Biochemist: The target is an archaeal RelE/StbE replicon stabilization toxin: MSYEIIVHSRAAKSIKELPKSHRAKLSEFLDTLKNNPVPFRKFDIKKLKGYQDRYRARFGDFRLTYQIDKKEKVILVLKLERRGRAYK

The starting nanobody is: QVQLVESGGGLVQPGGSLRLSCAASRSTFRYYDVGWYRQAPGKERESVASHLFDETPTYADSVKGRFTISRDNAKNTVYLQMNSLKPEDTAVYYCTTWIGLRGRESWGQGTQVTVSS

Where does it sit?

Structural biologist: Across target strands carrying Glu4, Ile6, Val7, Asp69, Val74 and Leu76, loop residues His8 and Glu72, and a helix bearing Ser9, Arg10 and Lys16. Numbering is sequential along each chain, not by an antibody scheme. Every structure and outcome here is computed, not measured. The starting design is our first reference.

Biochemist: Suppose the binder takes Y31N, G100S and L101Y. What happens to binding?

Structural biologist: It is predicted to weaken, with no reliable pose. In the reference, CDR1's Tyr31 hydrogen-bonds to target Asp69, while in CDR3 Gly100 pairs backbones with target Val7 and Leu101 rests against Ala12 and Lys16. Asparagine may be too small to replace the ring.

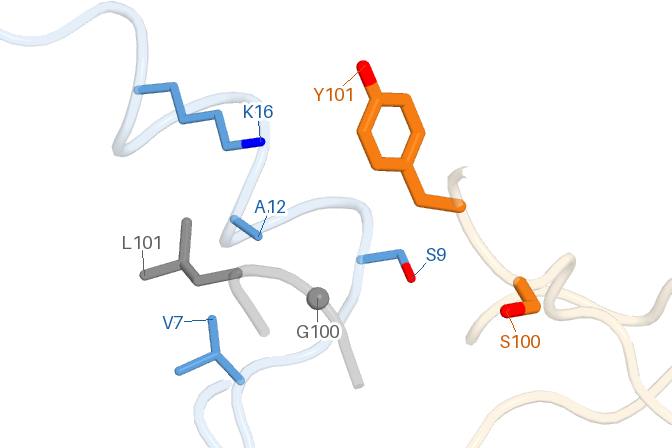
L101Y and G100S, overlaid on the reference pose near target Val7 and Lys16, with old side chains gray, new ones orange and target residues blue. Only one of the repeated predictions is pictured each time, with dashes for its possible hydrogen bonds; the description keeps to bonds found in a majority of the models.

Biochemist: How do Y31W and G100N alter the interaction?

Structural biologist: The model has it diminished, and cannot place the binder confidently. Tryptophan lacks tyrosine's hydroxyl for target Asp69, and asparagine may hinder the close backbone approach glycine allows.

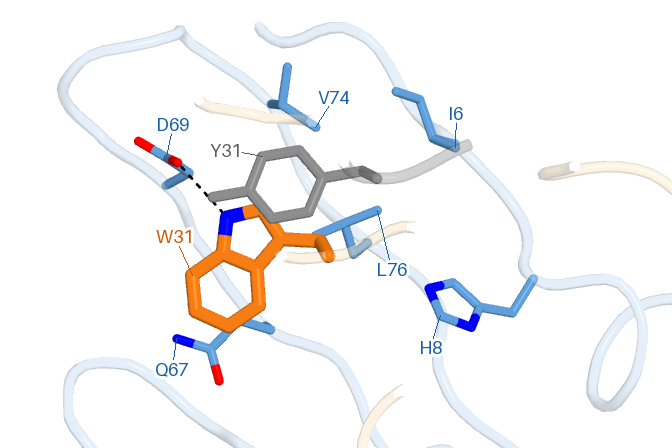
Y31W beside target Asp69, Val74 and Leu76.

Biochemist: Would D33G, F53G and G100P mature affinity?

Structural biologist: No, predicted affinity erodes and the pose is uncertain. The glycines remove Asp33's hydrogen-bonding group at target Ser9 and the CDR2 Phe53 ring lying against target His8, Leu76 and Leu78. Proline also has no backbone NH to donate.

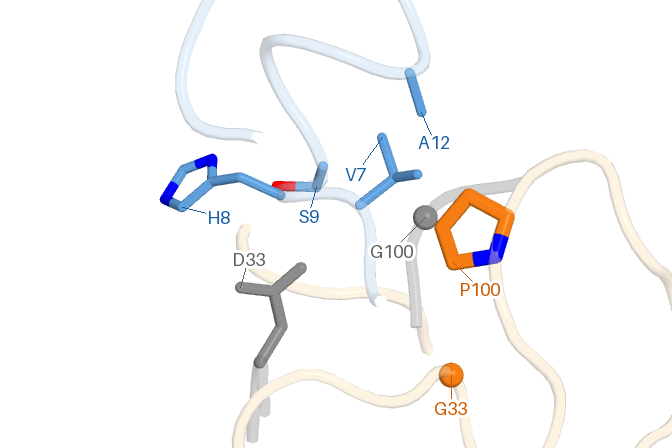
G100P and D33G near target Val7 and Ser9.

Biochemist: Do Y31Q, I99L and R102K push affinity up or down?

Structural biologist: Down, by prediction, without a dependable pose. Ile99 lies against target Ile6 and Arg102 only grazes Glu4. Those swaps are conservative, so I suspect the loss of Tyr31's ring, which covers target Leu76.

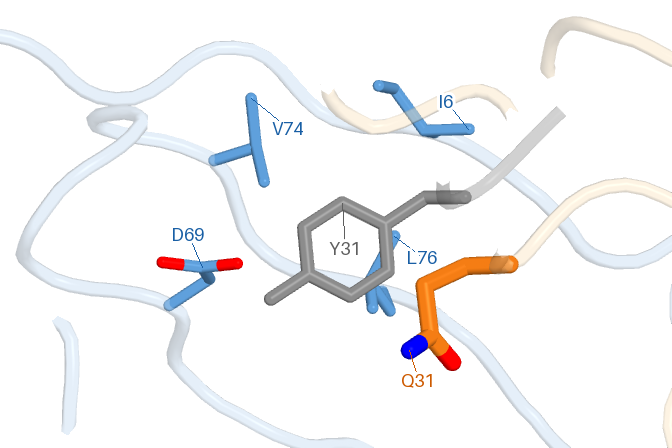
Y31Q near target Asp69 and Leu76.

Biochemist: Do R26S and F53V make the association less stable?

Structural biologist: Yes, in the model, and no clear pose emerges. Serine cannot replace Arg26's salt bridge to target Glu4, and valine probably covers less of His8 and the nearby leucines.

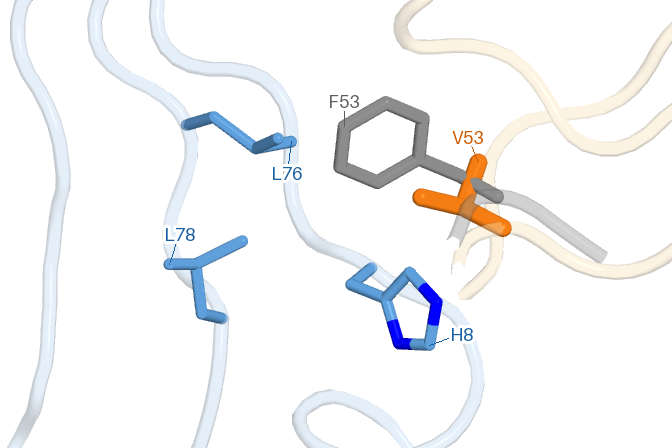
F53V facing target His8, Leu76 and Leu78.

Biochemist: What if we introduce T28S and F53Y?

Structural biologist: Binding would likely improve. Thr28 leans on target Glu72 and Val74, whereas Ser28 hydrogen-bonds to Glu4, as Tyr32 now does too. Tyr53 stays against target His8 and Leu76 but gives up Leu78 and the backbone bond to His8. Tyr31 gains target Val74, and Leu101 gains Val7. The bonds to Glu4 may explain the improvement. This becomes the reference.

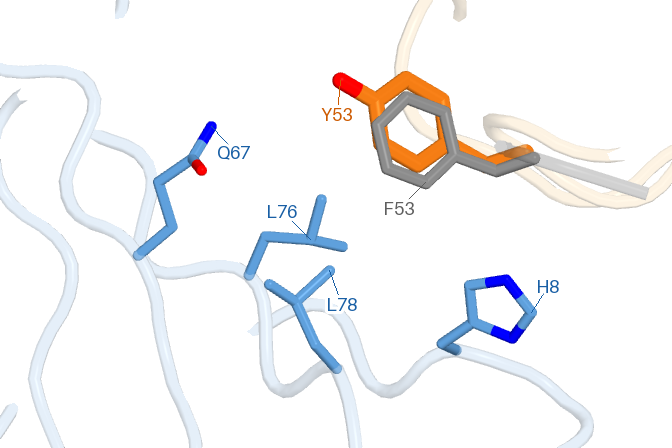
F53Y beside target His8 and Leu76.

Biochemist: What do S27T, V34M and R102I do to the interaction?

Structural biologist: They diminish it in the prediction, leaving the placement uncertain. Binder Ser27 hydrogen-bonds to target Glu72, which threonine could also do, and Val34 and Arg102 have no lasting contacts. The contacts don't explain this one.

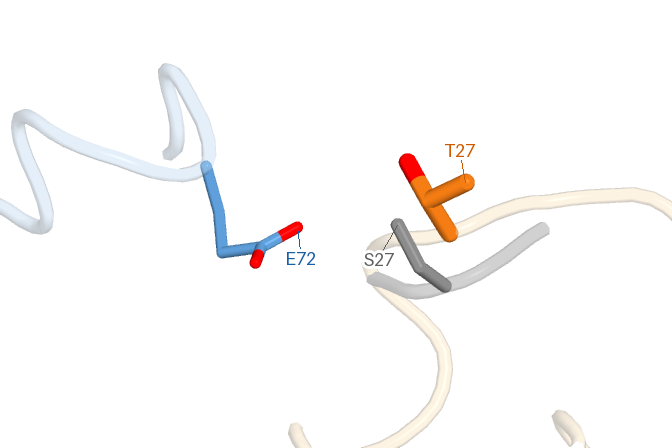
S27T near target Glu72.

Biochemist: Are Y32R and R102I affinity-maturing?

Structural biologist: No, computed affinity falls, with no trustworthy pose. Tyr32 in CDR1 bonds to target Glu4 and lies against Ile6. Arginine looks chemically suited to both, so the cause is unclear.

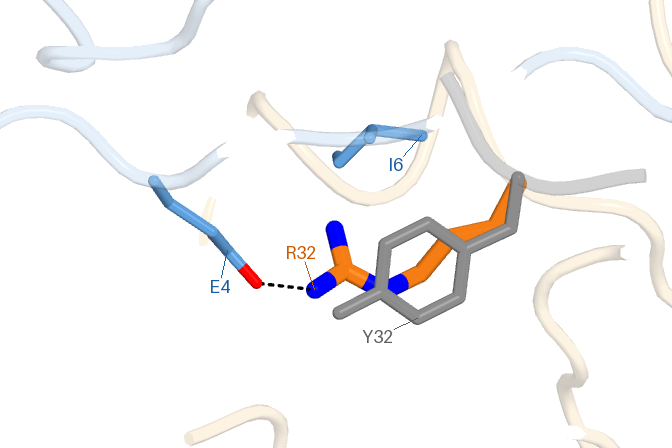
Y32R beside target Glu4 and Ile6.

Biochemist: Which way do Y31R, D33E, L52P and L101D move affinity?

Structural biologist: Sharply down, the model says, and the pose is unresolved. Leu101 sits against target Val7, Ile15 and Leu30, a greasy patch that should disfavor aspartate. Tyr31's ring goes too, longer Glu33 may misalign with target Ser9, and proline could distort CDR2.

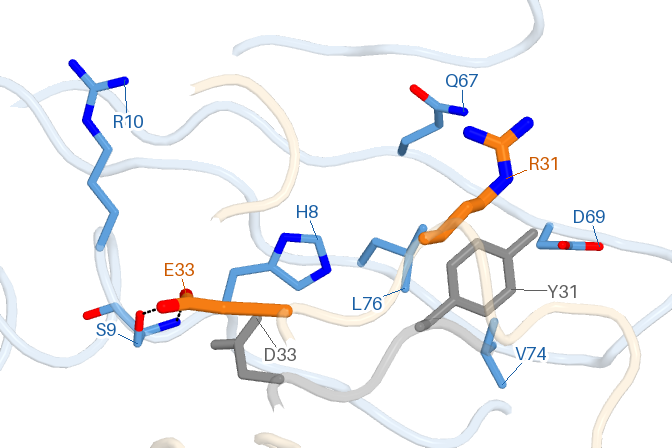
Y31R and D33E near target Asp69 and Ser9.

Biochemist: Do S27V, Y53F and R102N destabilize the association?

Structural biologist: Yes, greatly, by prediction, with no settled pose. Valine lacks the hydroxyl that binder Ser27 offers target Glu72. Phe53 merely restores the starting ring and Arg102 has no steady partner, so that hydroxyl is a tentative suspect.

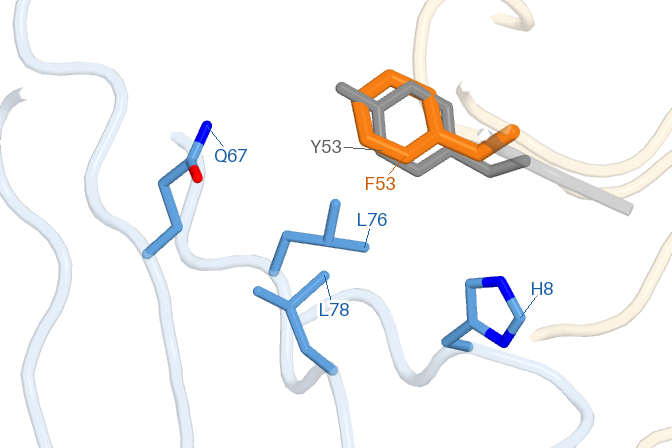
Y53F beside target His8 and Leu76.

Biochemist: Suppose we make L52F, Y53I, L101E and R102Y. How does binding respond?

Structural biologist: It would probably weaken, and the placement is unreliable. Leu52 only brushes target Ser9, but Ile53 removes the ring against His8, and Glu101 puts charge where leucine meets the hydrophobic patch.

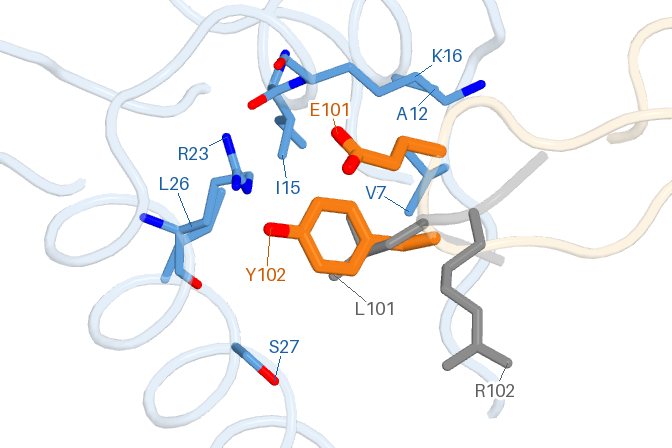
L101E and R102Y, overlaid on the reference pose near target Val7, Ile15 and Lys16.

Biochemist: How do S28K, L52N and E55H change the interaction?

Structural biologist: It is predicted to be much diminished, with no convincing pose. Histidine cannot reproduce the salt bridge from CDR2's Glu55 to target Arg10. Lysine could pair with target Glu4, but may not fit where little Ser28 does.

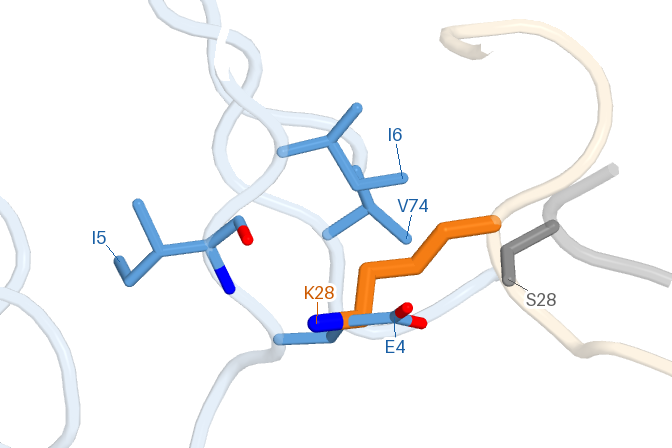
S28K, overlaid on the reference pose near target Glu4 and Ile6.

Biochemist: Would Y32T, E55L and R102Y count as maturation?

Structural biologist: No, modelled affinity erodes badly and the pose is in doubt. Threonine may be too short to span target Glu4 and Ile6 as Tyr32 does, and Leu55 offers target Arg10 no countercharge.

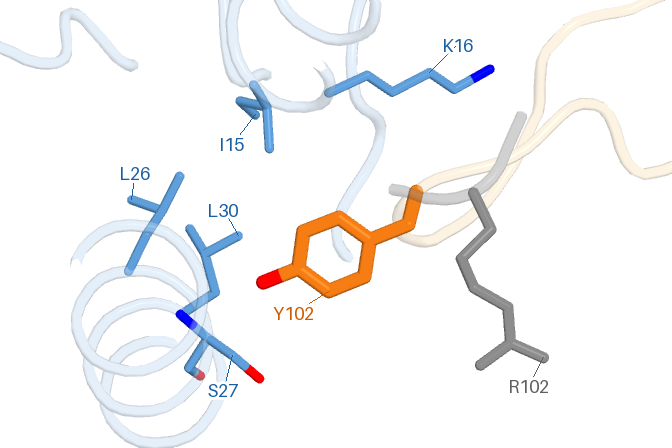
R102Y near target Ile15 and Lys16.

Biochemist: Your opinion on S27E, Y31H, D33S and E55Q: up or down?

Structural biologist: Far down, as predicted, with no firm placement. Glu27 may repel target Glu72, His31 is a smaller and more polar ring, and the acids facing target Ser9 and Arg10 both become neutral.

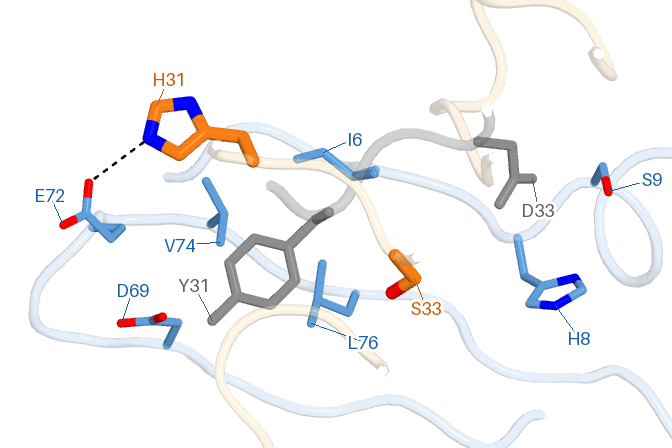
Y31H and D33S near target Asp69, Leu76 and Ser9.

Biochemist: Do Y32R, Y53F, W98N and E105S make the association less stable?

Structural biologist: No, it is predicted to become more stable, in a shifted pose. Arg32 turns tyrosine's hydrogen bond with target Glu4 into a salt bridge and keeps Ile6. Phe53 regains the backbone bond to target His8. In CDR3, Asn98 bonds to the target's Val7 backbone where tryptophan only skimmed Ser9, while position 105 stays uninvolved. Leu52 and Glu55 settle against target Arg10, though binder Arg26 and Ser28 release Glu4 and binder Ser27 releases Glu72.

Y32R and Y53F each appeared in a losing variant, so their partners evidently matter. This is the new reference.

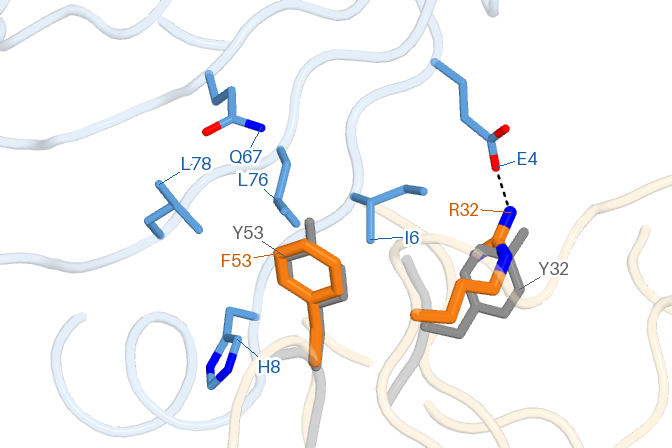
Y53F and Y32R beside target His8, Leu76, Glu4 and Ile6.

Biochemist: What would R30Y, Y31M, R32S and L101T do to binding?

Structural biologist: It would likely weaken greatly, and the pose moves. In CDR1, Tyr30 trades arginine's salt bridge with target Glu72 for a hydrogen bond to Asp69. Met31 keeps packing but loses its own bond to Asp69. Ser32 abandons target Glu4 and Ile6, and Thr101 loses Ile5, Leu30 and Lys34. Binder Arg26, Ser27 and Gly100 gain polar contacts, apparently too little compensation.

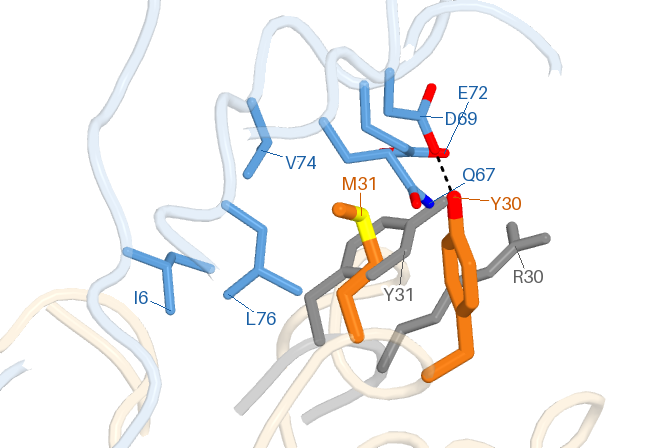
Y31M and R30Y near target Asp69, Glu72 and Leu76.

Biochemist: How is the interaction affected by R30F, Y31F, L52I and S105E?

Structural biologist: It is greatly diminished in the model, with no reliable pose. The phenylalanines lack Arg30's charge for target Glu72 and Tyr31's hydroxyl for Asp69. Branched Ile52 may also fit target His8 and Arg10 differently from leucine.

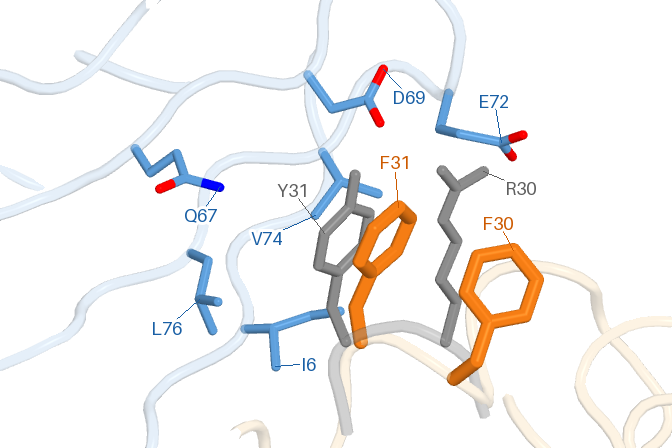
Y31F and R30F, overlaid on the reference pose near target Asp69 and Glu72.

Biochemist: Do L52R, L101E, R102W and G103F mature affinity?

Structural biologist: No, predicted affinity drops steeply and the binder shifts. Arg52 exchanges packing against target His8 and Arg10 for a bond to Ser9. Previously idle position 102 now lays tryptophan against target Ile15, Ser27 and Leu30, but Glu101 loses leucine's contacts and Phe103 finds none. Asp33 also loses the target's Ser9 backbone. Those losses seem to outweigh the new packing.

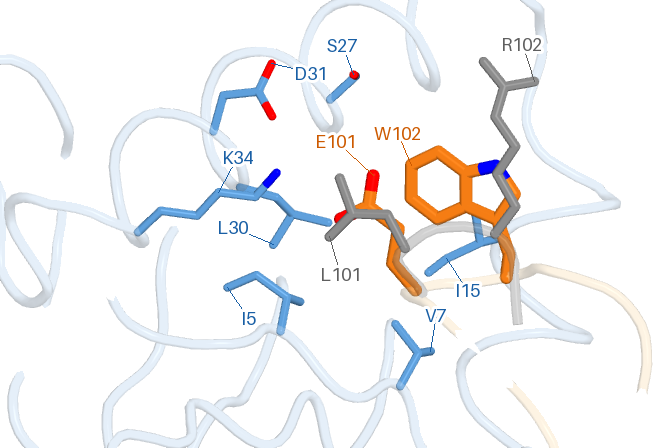
L101E and R102W near target Ile15 and Leu30.

Biochemist: On this reference, do S27T, V34M and R102I push affinity up or down?

Structural biologist: Far up, the prediction says. Thr27 hydrogen-bonds to target Glu4, which serine only grazed, and Ser28's backbone joins in. Ile102 nestles against target Ile15 and Lys16, where arginine had no steady hold, plausibly by escaping water without bringing charge near the lysine. Met34 makes no lasting contact. Tyr31 gains target Ile6, Leu52 moves from Arg10 to Ser9, and Leu101 leaves Leu30.

These same swaps lost earlier, so the intervening changes presumably position them to help. They carry forward.

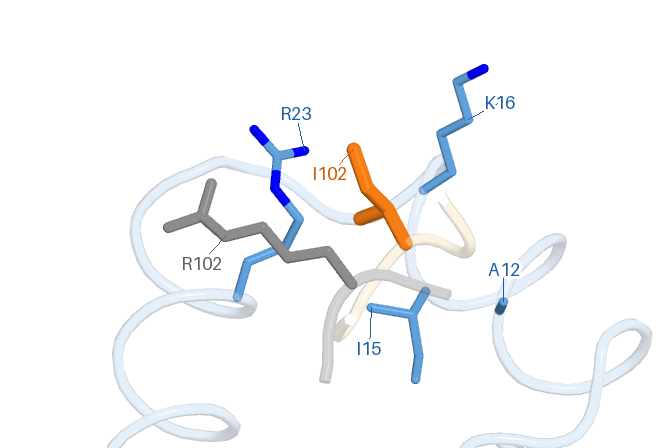
R102I beside target Ile15 and Lys16.

Biochemist: Which design is best overall?

Structural biologist: That last variant, predicted to bind far better than the start, with a confidently modelled interface. It carries S27T, T28S, Y32R, V34M, W98N, R102I and E105S: QVQLVESGGGLVQPGGSLRLSCAASRTSFRYRDMGWYRQAPGKERESVASHLFDETPTYADSVKGRFTISRDNAKNTVYLQMNSLKPEDTAVYYCTTNIGLIGRSSWGQGTQVTVSS

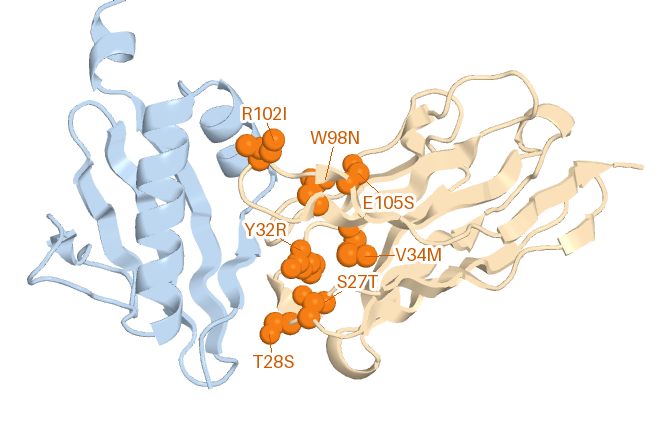
The final complex, target pale blue and binder pale orange, with side chains that differ from the start as orange spheres.

Biochemist: So what does this target want?

Structural biologist: The predictions favor small hydroxyl-bearing residues at binder 27 and 28, plus Arg32, gathered around target Glu4. They favor tyrosine at 31, bonding to Asp69 while covering Ile6, Val74 and Leu76, and Leu52 with an aromatic 53 against His8. Binder Asp33 and Asn98 supply hydrogen bonds to Ser9, and Glu55 pairs with Arg10. Aliphatic residues at 101 and 102 cover the target surface around Ile15.

They disfavor replacing Tyr31 or Gly100, altering the acids at 33 and 55, removing the ring at 53, and putting polar or charged residues at 101. No swap is tested alone, so these preferences are inferences, and a swap that loses on one background can win on another.